Side-chain swaps in a minibinder designed against a bacterial DUF2442 domain-containing protein

The target was a bacterial DUF2442 domain-containing protein, possibly a single domain of it.

Target sequence: MNYELVDAKYVKDFVVWVQFDDGVQGEIDLKPELYGPVFEPLLDPSQFRKFSIHPEFHTLVWESGADIAPEFLHEKAQSCGGIEENRRF

Starting binder sequence: SIYRLYVSEEVYDRFLEELRKRGYELIEEEIPGSPVVRVVKDGKVAYLKLLNSPPKDPDRPRFRPLRISSKSAEDLAREIRRIAKEVLAAQ

In silico complex, binder last:
């Protein structure tokens, strides 16, 4: 098995802290992902902060229909974390 | 369990139509972006979601992650996944 996203919290600007059940965690700057019709509405900080974890798929989601796959977040958290779990597979 | 595939939007539309042809009831969320589709058959429920997030294969940017899940009816989720693979193979 893989990992699942278990927590997510707003940090600042367009940065979200995420935590996975395999122990990986980190802060991720999502601003580079906020392009195109689905994601551009999230450039409004009040809308960006209104994310949640989907109860069935465990994706990061917004009411607007935007979503970010846990695999993307997991890879970014490992890169940003640096010191912690720098393993893949 | 959550099954993971990568499909184009065109394949996804054909997959939904194939499910309807086979007698599955589909109920879509009314939201833009990535609505969840609830799939019902014989009182069992599964869920589909075609994600908007970055594709797993950057060389195939039109292919989006498809998720298929049912915690209450694993056999239904497996059947739906098989159908998705058939539609993929038929293109």
């Amino acid at each position: 098995m893989n990992y699942e996203l278990v927590d997510a919290k707003y940090v600042k600007d367009f940065v979200v802290w995420v935590q996975f059940d395999d122990g990986v965690q980190g802060e991720i700057d999502l601003k580079p992902e906020l392009y195109g019709p689905v994601f551009e509405p999230l450039l409004d900080p009040s809308q960006f902060r209104k994310f949640s974890i989907h109860p069935e798929f465990h994706t990061l989601v917004w009411e607007s229909g935007a979503d970010i796959a846990p695999e993307f977040l997991h890879e970014k958290a490992q890169s940003c974390g640096g010191i912690e779990e720098n393993r893949r597979f | 369990s959550i099954y993971r595939l990568y499909v184009s939007e065109e394949v996804y539309d054909r997959f939904l139509e194939e499910l309807r042809k086979r007698g599955y009831e589909l109920i879509e969320e009314e939201i833009p972006g990535s609505p969840v589709v609830r799939v019902v058959k014989d009182g069992k429920v599964a869920y589909l979601k075609l994600l908007n997030s970055p594709p797993k294969d950057p060389d195939r940017p039109r292919f989006r992650p498809l998720r298929i899940s049912s915690k209450s009816a694993e056999d239904l989720a497996r059947e739906i996944r098989r159908i998705a693979k058939e539609v993929l193979a038929a293109q």

All structures and effects on binding were computed rather than measured, and reflect how a predictive model judged the interface.

1. The predicted outcome of swapping binder leucine 51 to histidine was a loss in engagement of the target. The leucine, in a loop, had rested against target Thr59, Asp67 and Ala69, whereas the variant had no reliable docked position. A polar ring probably suited this patch less well than a flexible hydrocarbon side chain.

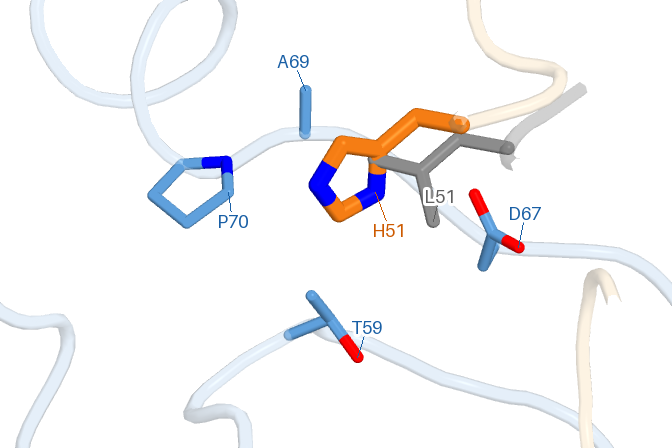
Leucine 51 to histidine beside target Thr59, Asp67, Ala69 and Pro70, with the old side chain gray, the new one orange and target residues blue. The close-ups each come from a single predicted structure, whose polar contacts are dashed; some don't hold up in repeat predictions, and the text doesn't count them.

2. Modelled binding, given binder proline 32 to glycine, stayed about level. The loop proline had made no lasting contact, and the glycine only grazed target Pro55. The backbone of neighbouring binder Ile31 gained a hydrogen bond to target His54, but the parent sequence was retained.

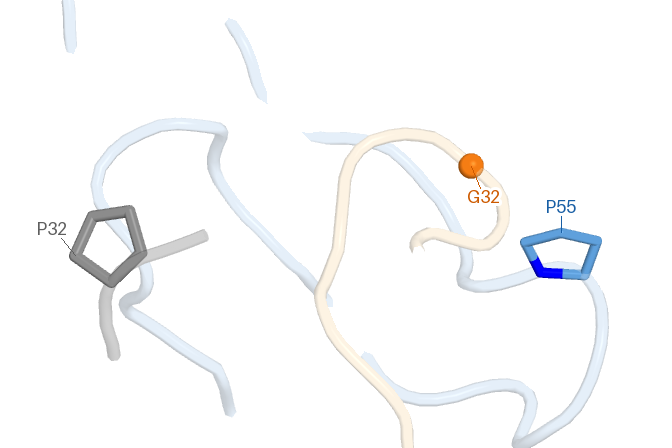
Proline 32 to glycine near target Pro55, with the old binder overlaid on the new pose.

3. With binder lysine 56 to leucine, predicted affinity was raised over that of the parent sequence. The lysine had found no stable partner, while the leucine reached from its loop to Glu71 and Phe72 in a target helix, and binder Pro54 settled against target Ile68. Added nonpolar packing was the likely benefit, and the swap was carried forward.

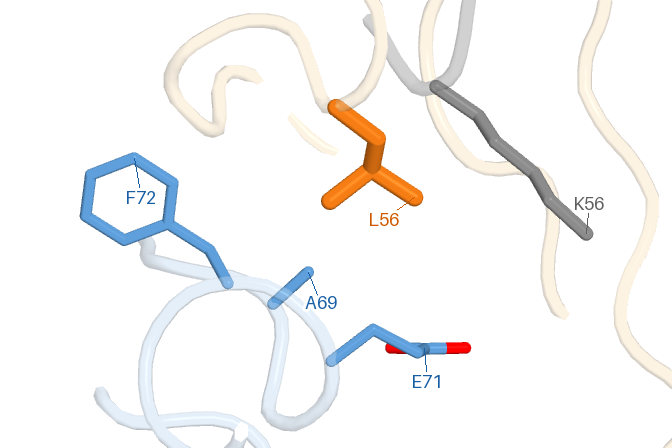
Lysine 56 to leucine beside target Ala69, Glu71 and Phe72.

4. Swapping binder leucine 56 to isoleucine together with lysine 71 to leucine brought a predicted loss. The isoleucine still met target Glu71 and Phe72. The new leucine lay against target Glu56, which the lysine had only brushed, while binder Tyr47 lost contact with that glutamate. Replacing a positive charge near an acid may have been costly, but neither swap was isolated.

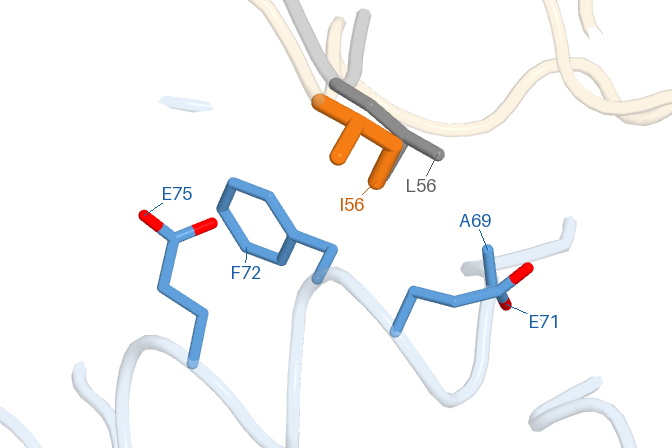
Leucine 56 to isoleucine beside target Ala69, Glu71, Phe72 and Glu75.

5. Computed binding, given binder isoleucine 2 to glutamate and proline 55 to aspartate, dropped. The isoleucine had leaned on target Phe57, which the glutamate scarcely reached, and the aspartate lost the proline's faint contact with target Phe72. Binder Ser53 also gave up a backbone hydrogen bond to target Asp67. Either new carboxylate could have been unwelcome on this acidic surface.

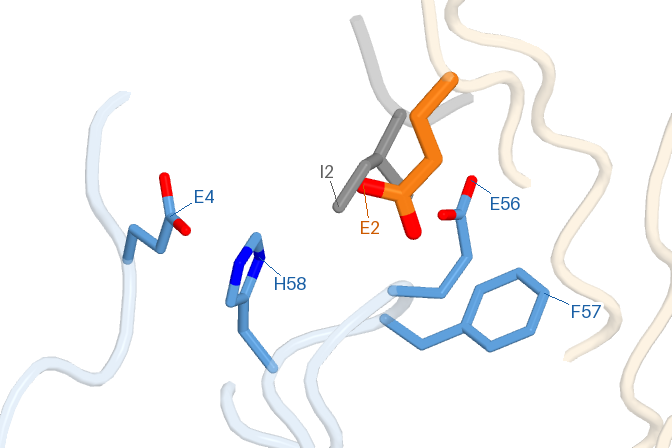
Isoleucine 2 to glutamate near target Glu4, Glu56, Phe57 and His58.

6. For binder serine 69 to methionine, in the fifth strand, expected affinity was lowered. The serine had hydrogen-bonded to target Glu56 and touched both it and Phe57; the methionine kept only Phe57. Binder Tyr47 lost both of these target residues, and binder Arg4 lost its salt bridge to target Glu71. The site appeared to favor a small hydrogen-bond donor.

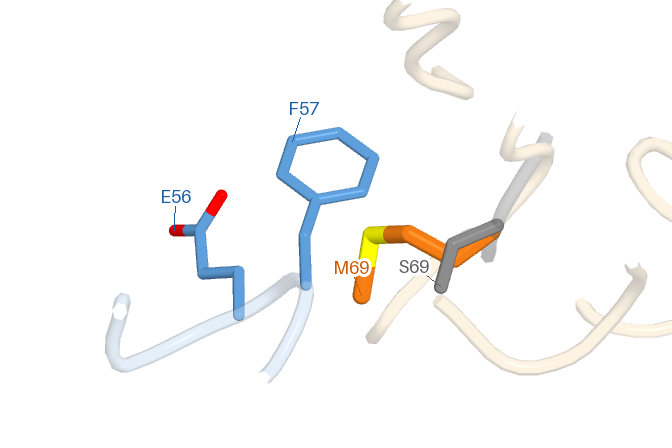
Serine 69 to methionine beside target Glu56 and Phe57.

7. The predicted outcome of binder arginine 4 to serine with leucine 48 to isoleucine was an improvement. In the first strand, a salt bridge to target Glu71 gave way to a serine hydrogen bond, while binder residue 48 remained marginal to target Phe57. Binder Ile2 gained target His58, binder Arg67 paired with target Glu4, and binder Leu56 traded target Phe72 for Glu75. Neither swap could be credited alone, and both entered the parent sequence.

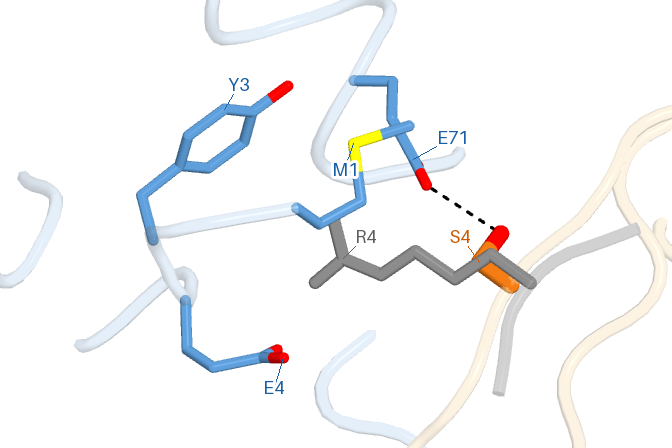
Arginine 4 to serine near target Met1, Tyr3, Glu4 and Glu71.

8. Modelled binding, given binder leucine 19 to alanine and arginine 67 to methionine, rose. Binder residue 19, in the first helix, had no persistent target contact in either form. In the fifth strand, the methionine gave up the arginine's salt bridges to target Glu4 and Glu71 and its hydrogen bond to the Phe57 backbone, but kept packing against target Phe57 and Pro70 and added Thr59. A nonpolar fit there was a plausible explanation, although the swaps were not separated. Both were kept.

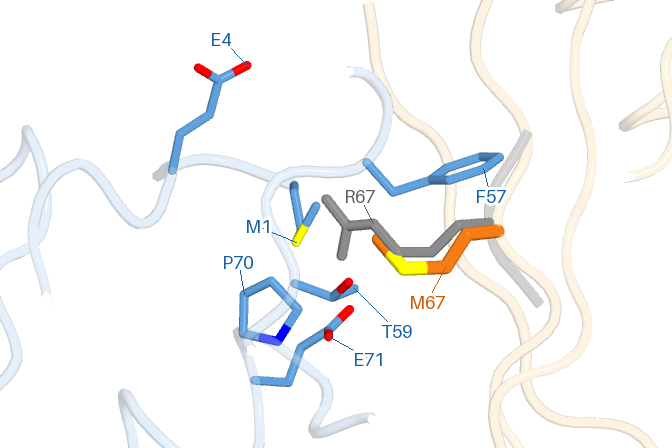
Arginine 67 to methionine among target Met1, Glu4, Phe57, Thr59, Pro70 and Glu71.

9. With binder leucine 51 to threonine, predicted affinity was lowered. The shorter side chain retained target Asp67 but no longer reached Thr59 or Ala69. New hydrogen bonds from binder Ser34, Lys49 and Asn52 evidently did not compensate, which suggested that the leucine's hydrocarbon surface mattered more.

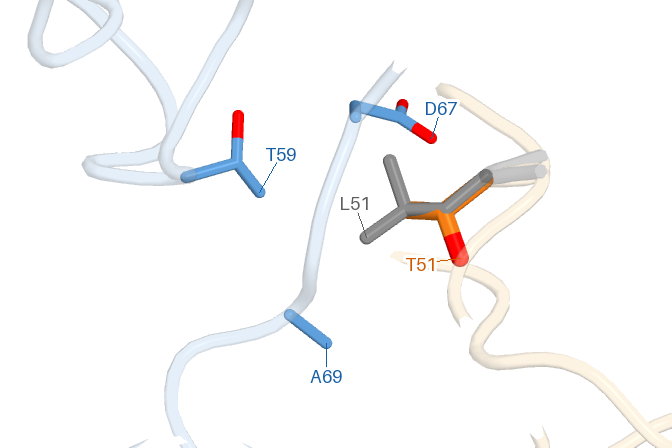
Leucine 51 to threonine beside target Thr59, Asp67 and Ala69.

10. Binder leucine 51 to phenylalanine, combined with methionine 67 to asparagine, produced a large predicted loss. The ring kept the leucine's partners and added target Ile68 and Pro70, whereas the asparagine retained Phe57 but lost Thr59 and Pro70. The ring's wider reach was thus not enough, and either its bulk or the shorter, polar amide could have been responsible.

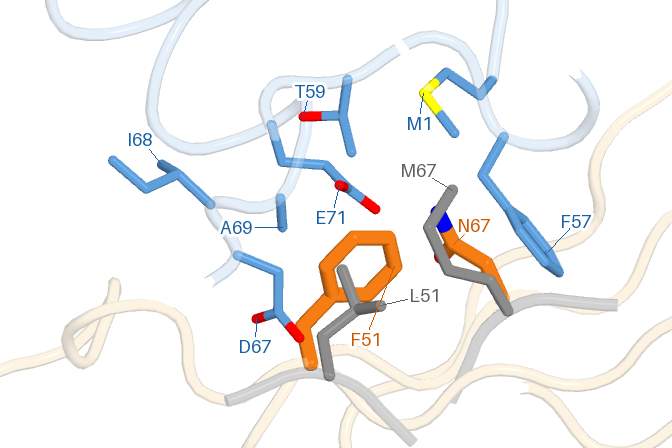
Leucine 51 to phenylalanine and methionine 67 to asparagine near target Phe57, Thr59, Asp67, Ile68 and Ala69.

11. Computed binding, given binder leucine 51 to phenylalanine and asparagine 52 to glycine, dropped sharply, and the complex could not be modelled with confidence. Beside the leucine's patch, the asparagine had touched target Val38 and formed hydrogen bonds with the Gly65 backbone and, through its own backbone, with Asp67. Glycine may have loosened this loop, though the phenylalanine could equally have disturbed it.

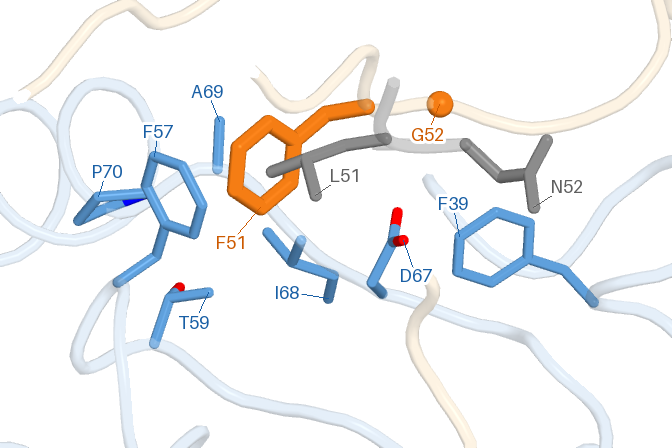
Leucine 51 to phenylalanine and asparagine 52 to glycine near target Phe39, Thr59, Asp67, Ile68 and Ala69.

12. For binder tyrosine 47 to valine with lysine 71 to asparagine, expected affinity was lowered. The valine, in the fourth strand, still touched target Glu56 and Phe57. The asparagine lost the lysine's hydrogen bond to the target Pro55 backbone, and binder Ser69 let go of target Glu56. Either swap may have weakened the hold on this target loop.

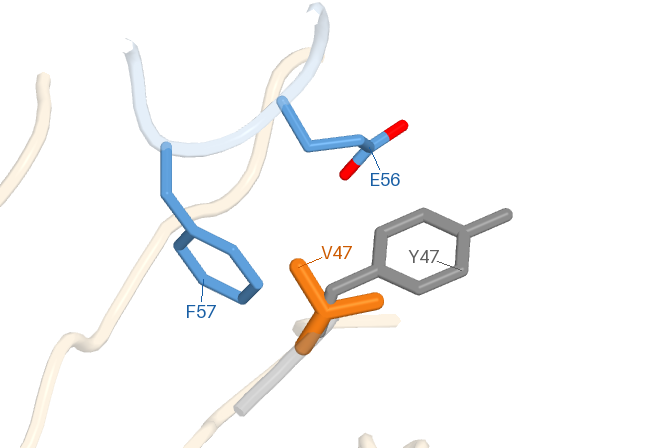
Tyrosine 47 to valine beside target Glu56 and Phe57.

13. The predicted outcome of binder tyrosine 47 to phenylalanine was essentially no change. The ring lay against target Glu56 and Phe57 as before, implying that the hydroxyl contributed little. The parent sequence kept its tyrosine.

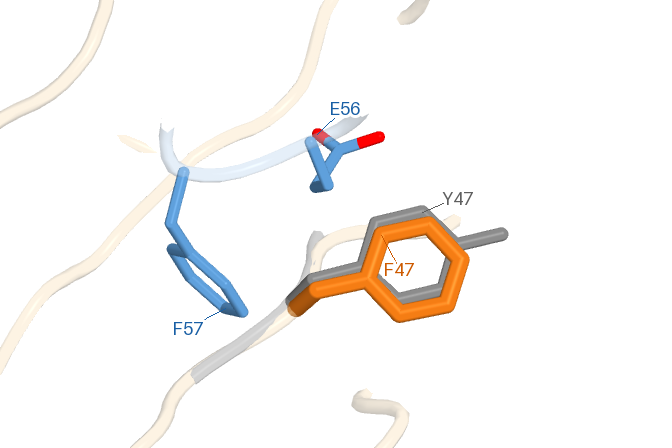
Tyrosine 47 to phenylalanine beside target Glu56 and Phe57.

14. Modelled binding, given binder methionine 67 to glutamine, fell steeply. The glutamine held on to target Phe57 but lost Thr59 and Pro70. Because the two side chains are similar in length, this single swap pointed to the methionine's nonpolar character as the useful property.

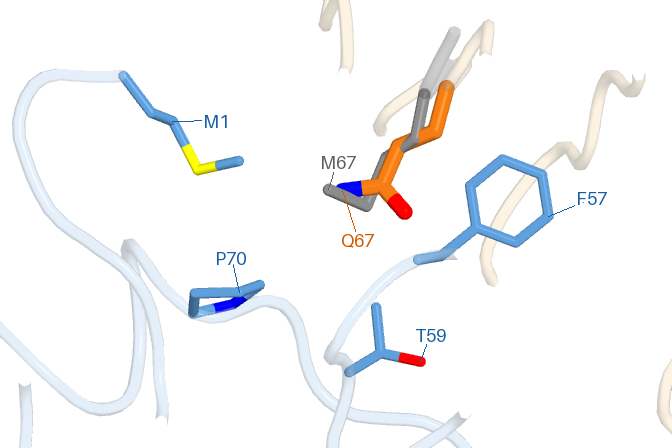
Methionine 67 to glutamine near target Met1, Phe57, Thr59 and Pro70.

15. With binder methionine 67 to serine and lysine 71 to glutamate, predicted affinity was lowered. Of the methionine's partners, the serine reached only target Phe57. The glutamate lost the hydrogen bond to the target Pro55 backbone and found no replacement. Both losses plausibly contributed, but the contacts did not explain why this pair cost less than glutamine alone.

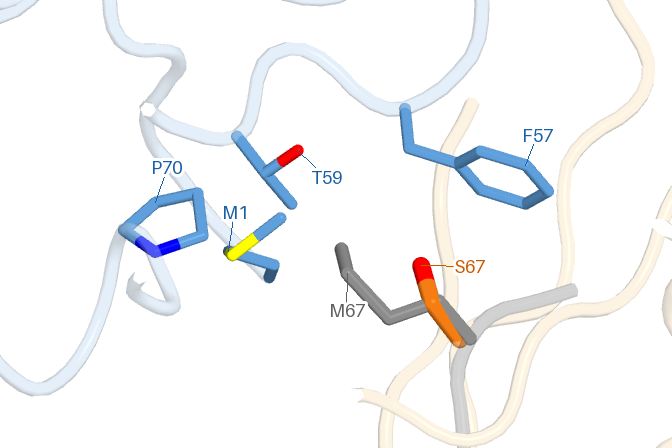
Methionine 67 to serine near target Met1, Phe57, Thr59 and Pro70.

16. The predicted outcome of binder proline 32 to glycine, now made in the updated parent sequence, was an improvement. The glycine again only skimmed target Pro55, but binder Ile31 gained both the backbone hydrogen bond to target His54 and packing against target Glu56. A more flexible backbone may have let this neighbour approach. The swap, neutral in variant 2, evidently depended on its background and was now adopted.

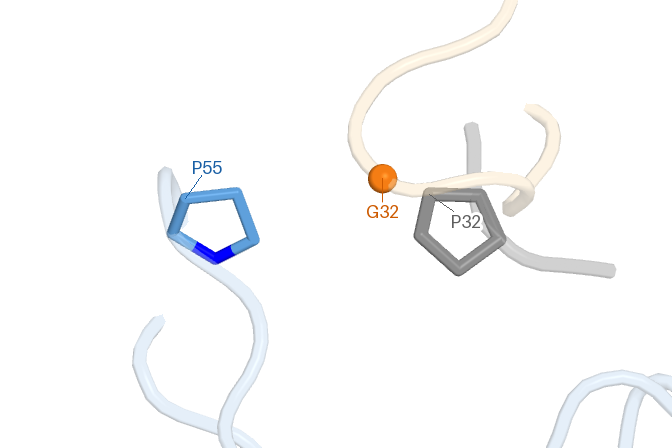
Proline 32 to glycine near target Pro55.

17. Computed binding, given binder isoleucine 83 to valine, stayed about level. Neither side chain, in the second helix, made lasting contact with the target, so removing one methyl group presumably left the interface undisturbed. The swap was not retained.

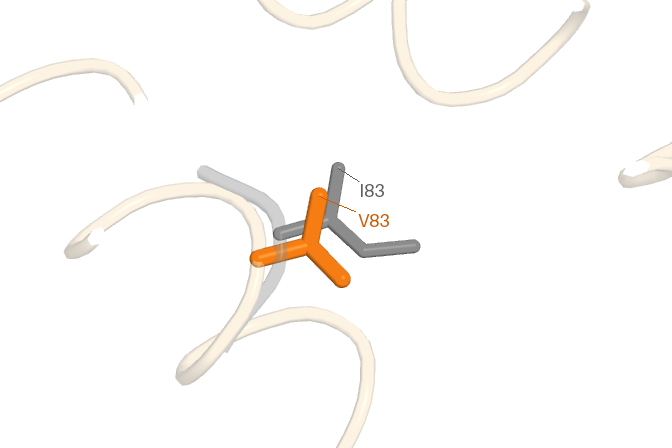
Isoleucine 83 to valine, with no target residue near enough to be drawn.

18. For binder proline 54 to isoleucine with serine 69 to alanine, expected affinity was greatly lowered. The isoleucine kept the proline's contacts with target Glu33, Phe39, Ile68 and Phe72, yet adjacent binder Ser53 lost its backbone pairing with target Asp67 and its packing on Ile68 and Ala69. The alanine lost the serine's hydrogen bonds to target Glu56. Reduced loop rigidity, the missing hydroxyl, or both could have accounted for the decline.

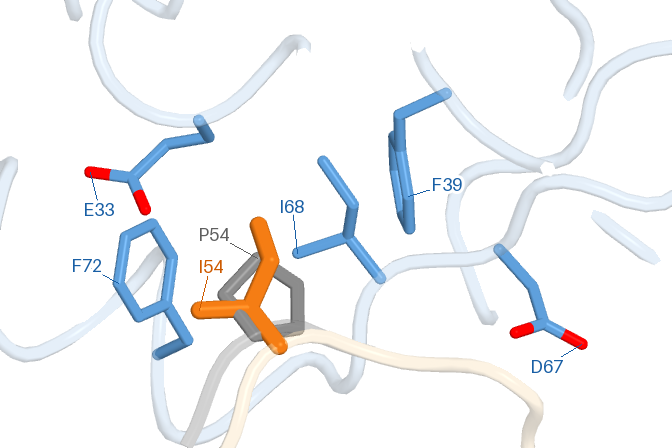
Proline 54 to isoleucine among target Glu33, Phe39, Asp67, Ile68 and Phe72.

19. The predicted outcome of binder tyrosine 47 to alanine with lysine 49 to tyrosine was a large loss. Both fourth-strand positions still touched target Phe57, and the new tyrosine hydrogen-bonded to target Asp67. However, binder residues 31, 47 and 69 all lost packing against target Glu56, despite a new salt bridge to it from binder Arg38. As in variant 12, shrinking residue 47 coincided with the loss of binder Ser69's hydrogen bond, though again alongside a second swap.

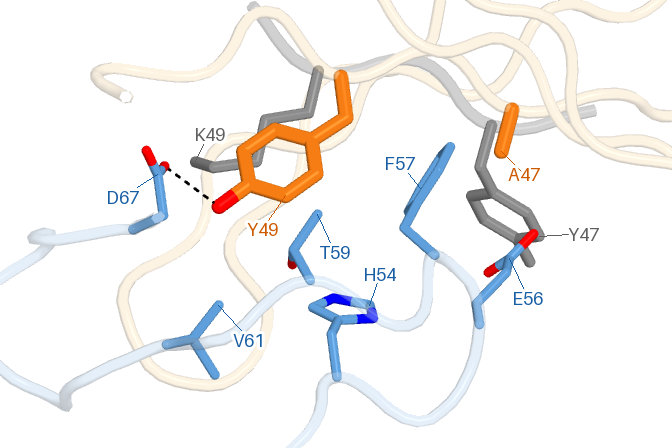
Lysine 49 to tyrosine and tyrosine 47 to alanine near target His54, Glu56, Phe57, Thr59 and Asp67.

The best design was variant 16, which had a confidently modelled interface and was predicted to bind far better than the starting binder. It carried arginine 4 to serine, leucine 19 to alanine, proline 32 to glycine, leucine 48 to isoleucine, lysine 56 to leucine and arginine 67 to methionine.

Final binder sequence: SIYSLYVSEEVYDRFLEEARKRGYELIEEEIGGSPVVRVVKDGKVAYIKLLNSPPLDPDRPRFRPLMISSKSAEDLAREIRRIAKEVLAAQ

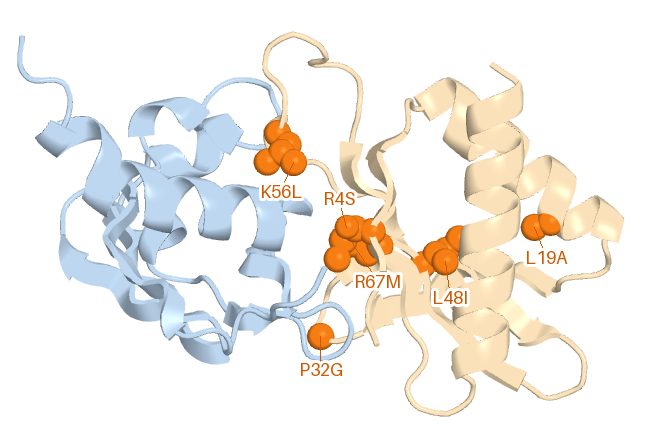
The whole final complex, with the target pale blue, the binder pale orange and side chains that differ from the start shown as orange spheres.

Overall, the predictions favored largely nonpolar packing on this acidic target. Target Phe57 was the hub, surrounded by binder Ile2, Val36, Tyr47, Lys49, Met67 and Ser69. The preferred binder side chains were leucine at 51 and methionine at 67 around target Thr59, leucine at 56 against the target helix, and either tyrosine or phenylalanine at 47. Hydrogen bonds anchored the edges: binder Ser69 to target Glu56, Lys71 to target Pro55, Ser4 to target Glu71, and Asn52 and Ser53 to target Gly65, Asp67 and Ala69. Beside them, binder Pro54 packed against target Phe39, Ile68 and Phe72, while glycine at 32 helped in the later background.

The predictions argued against histidine or threonine at binder position 51, a polar amide at 67 and bulk at 69. Less certainly, since these swaps came in pairs, they also disfavored added acidic residues, phenylalanine at 51, small side chains at 47, and replacement of binder Asn52, Pro54 or Lys71.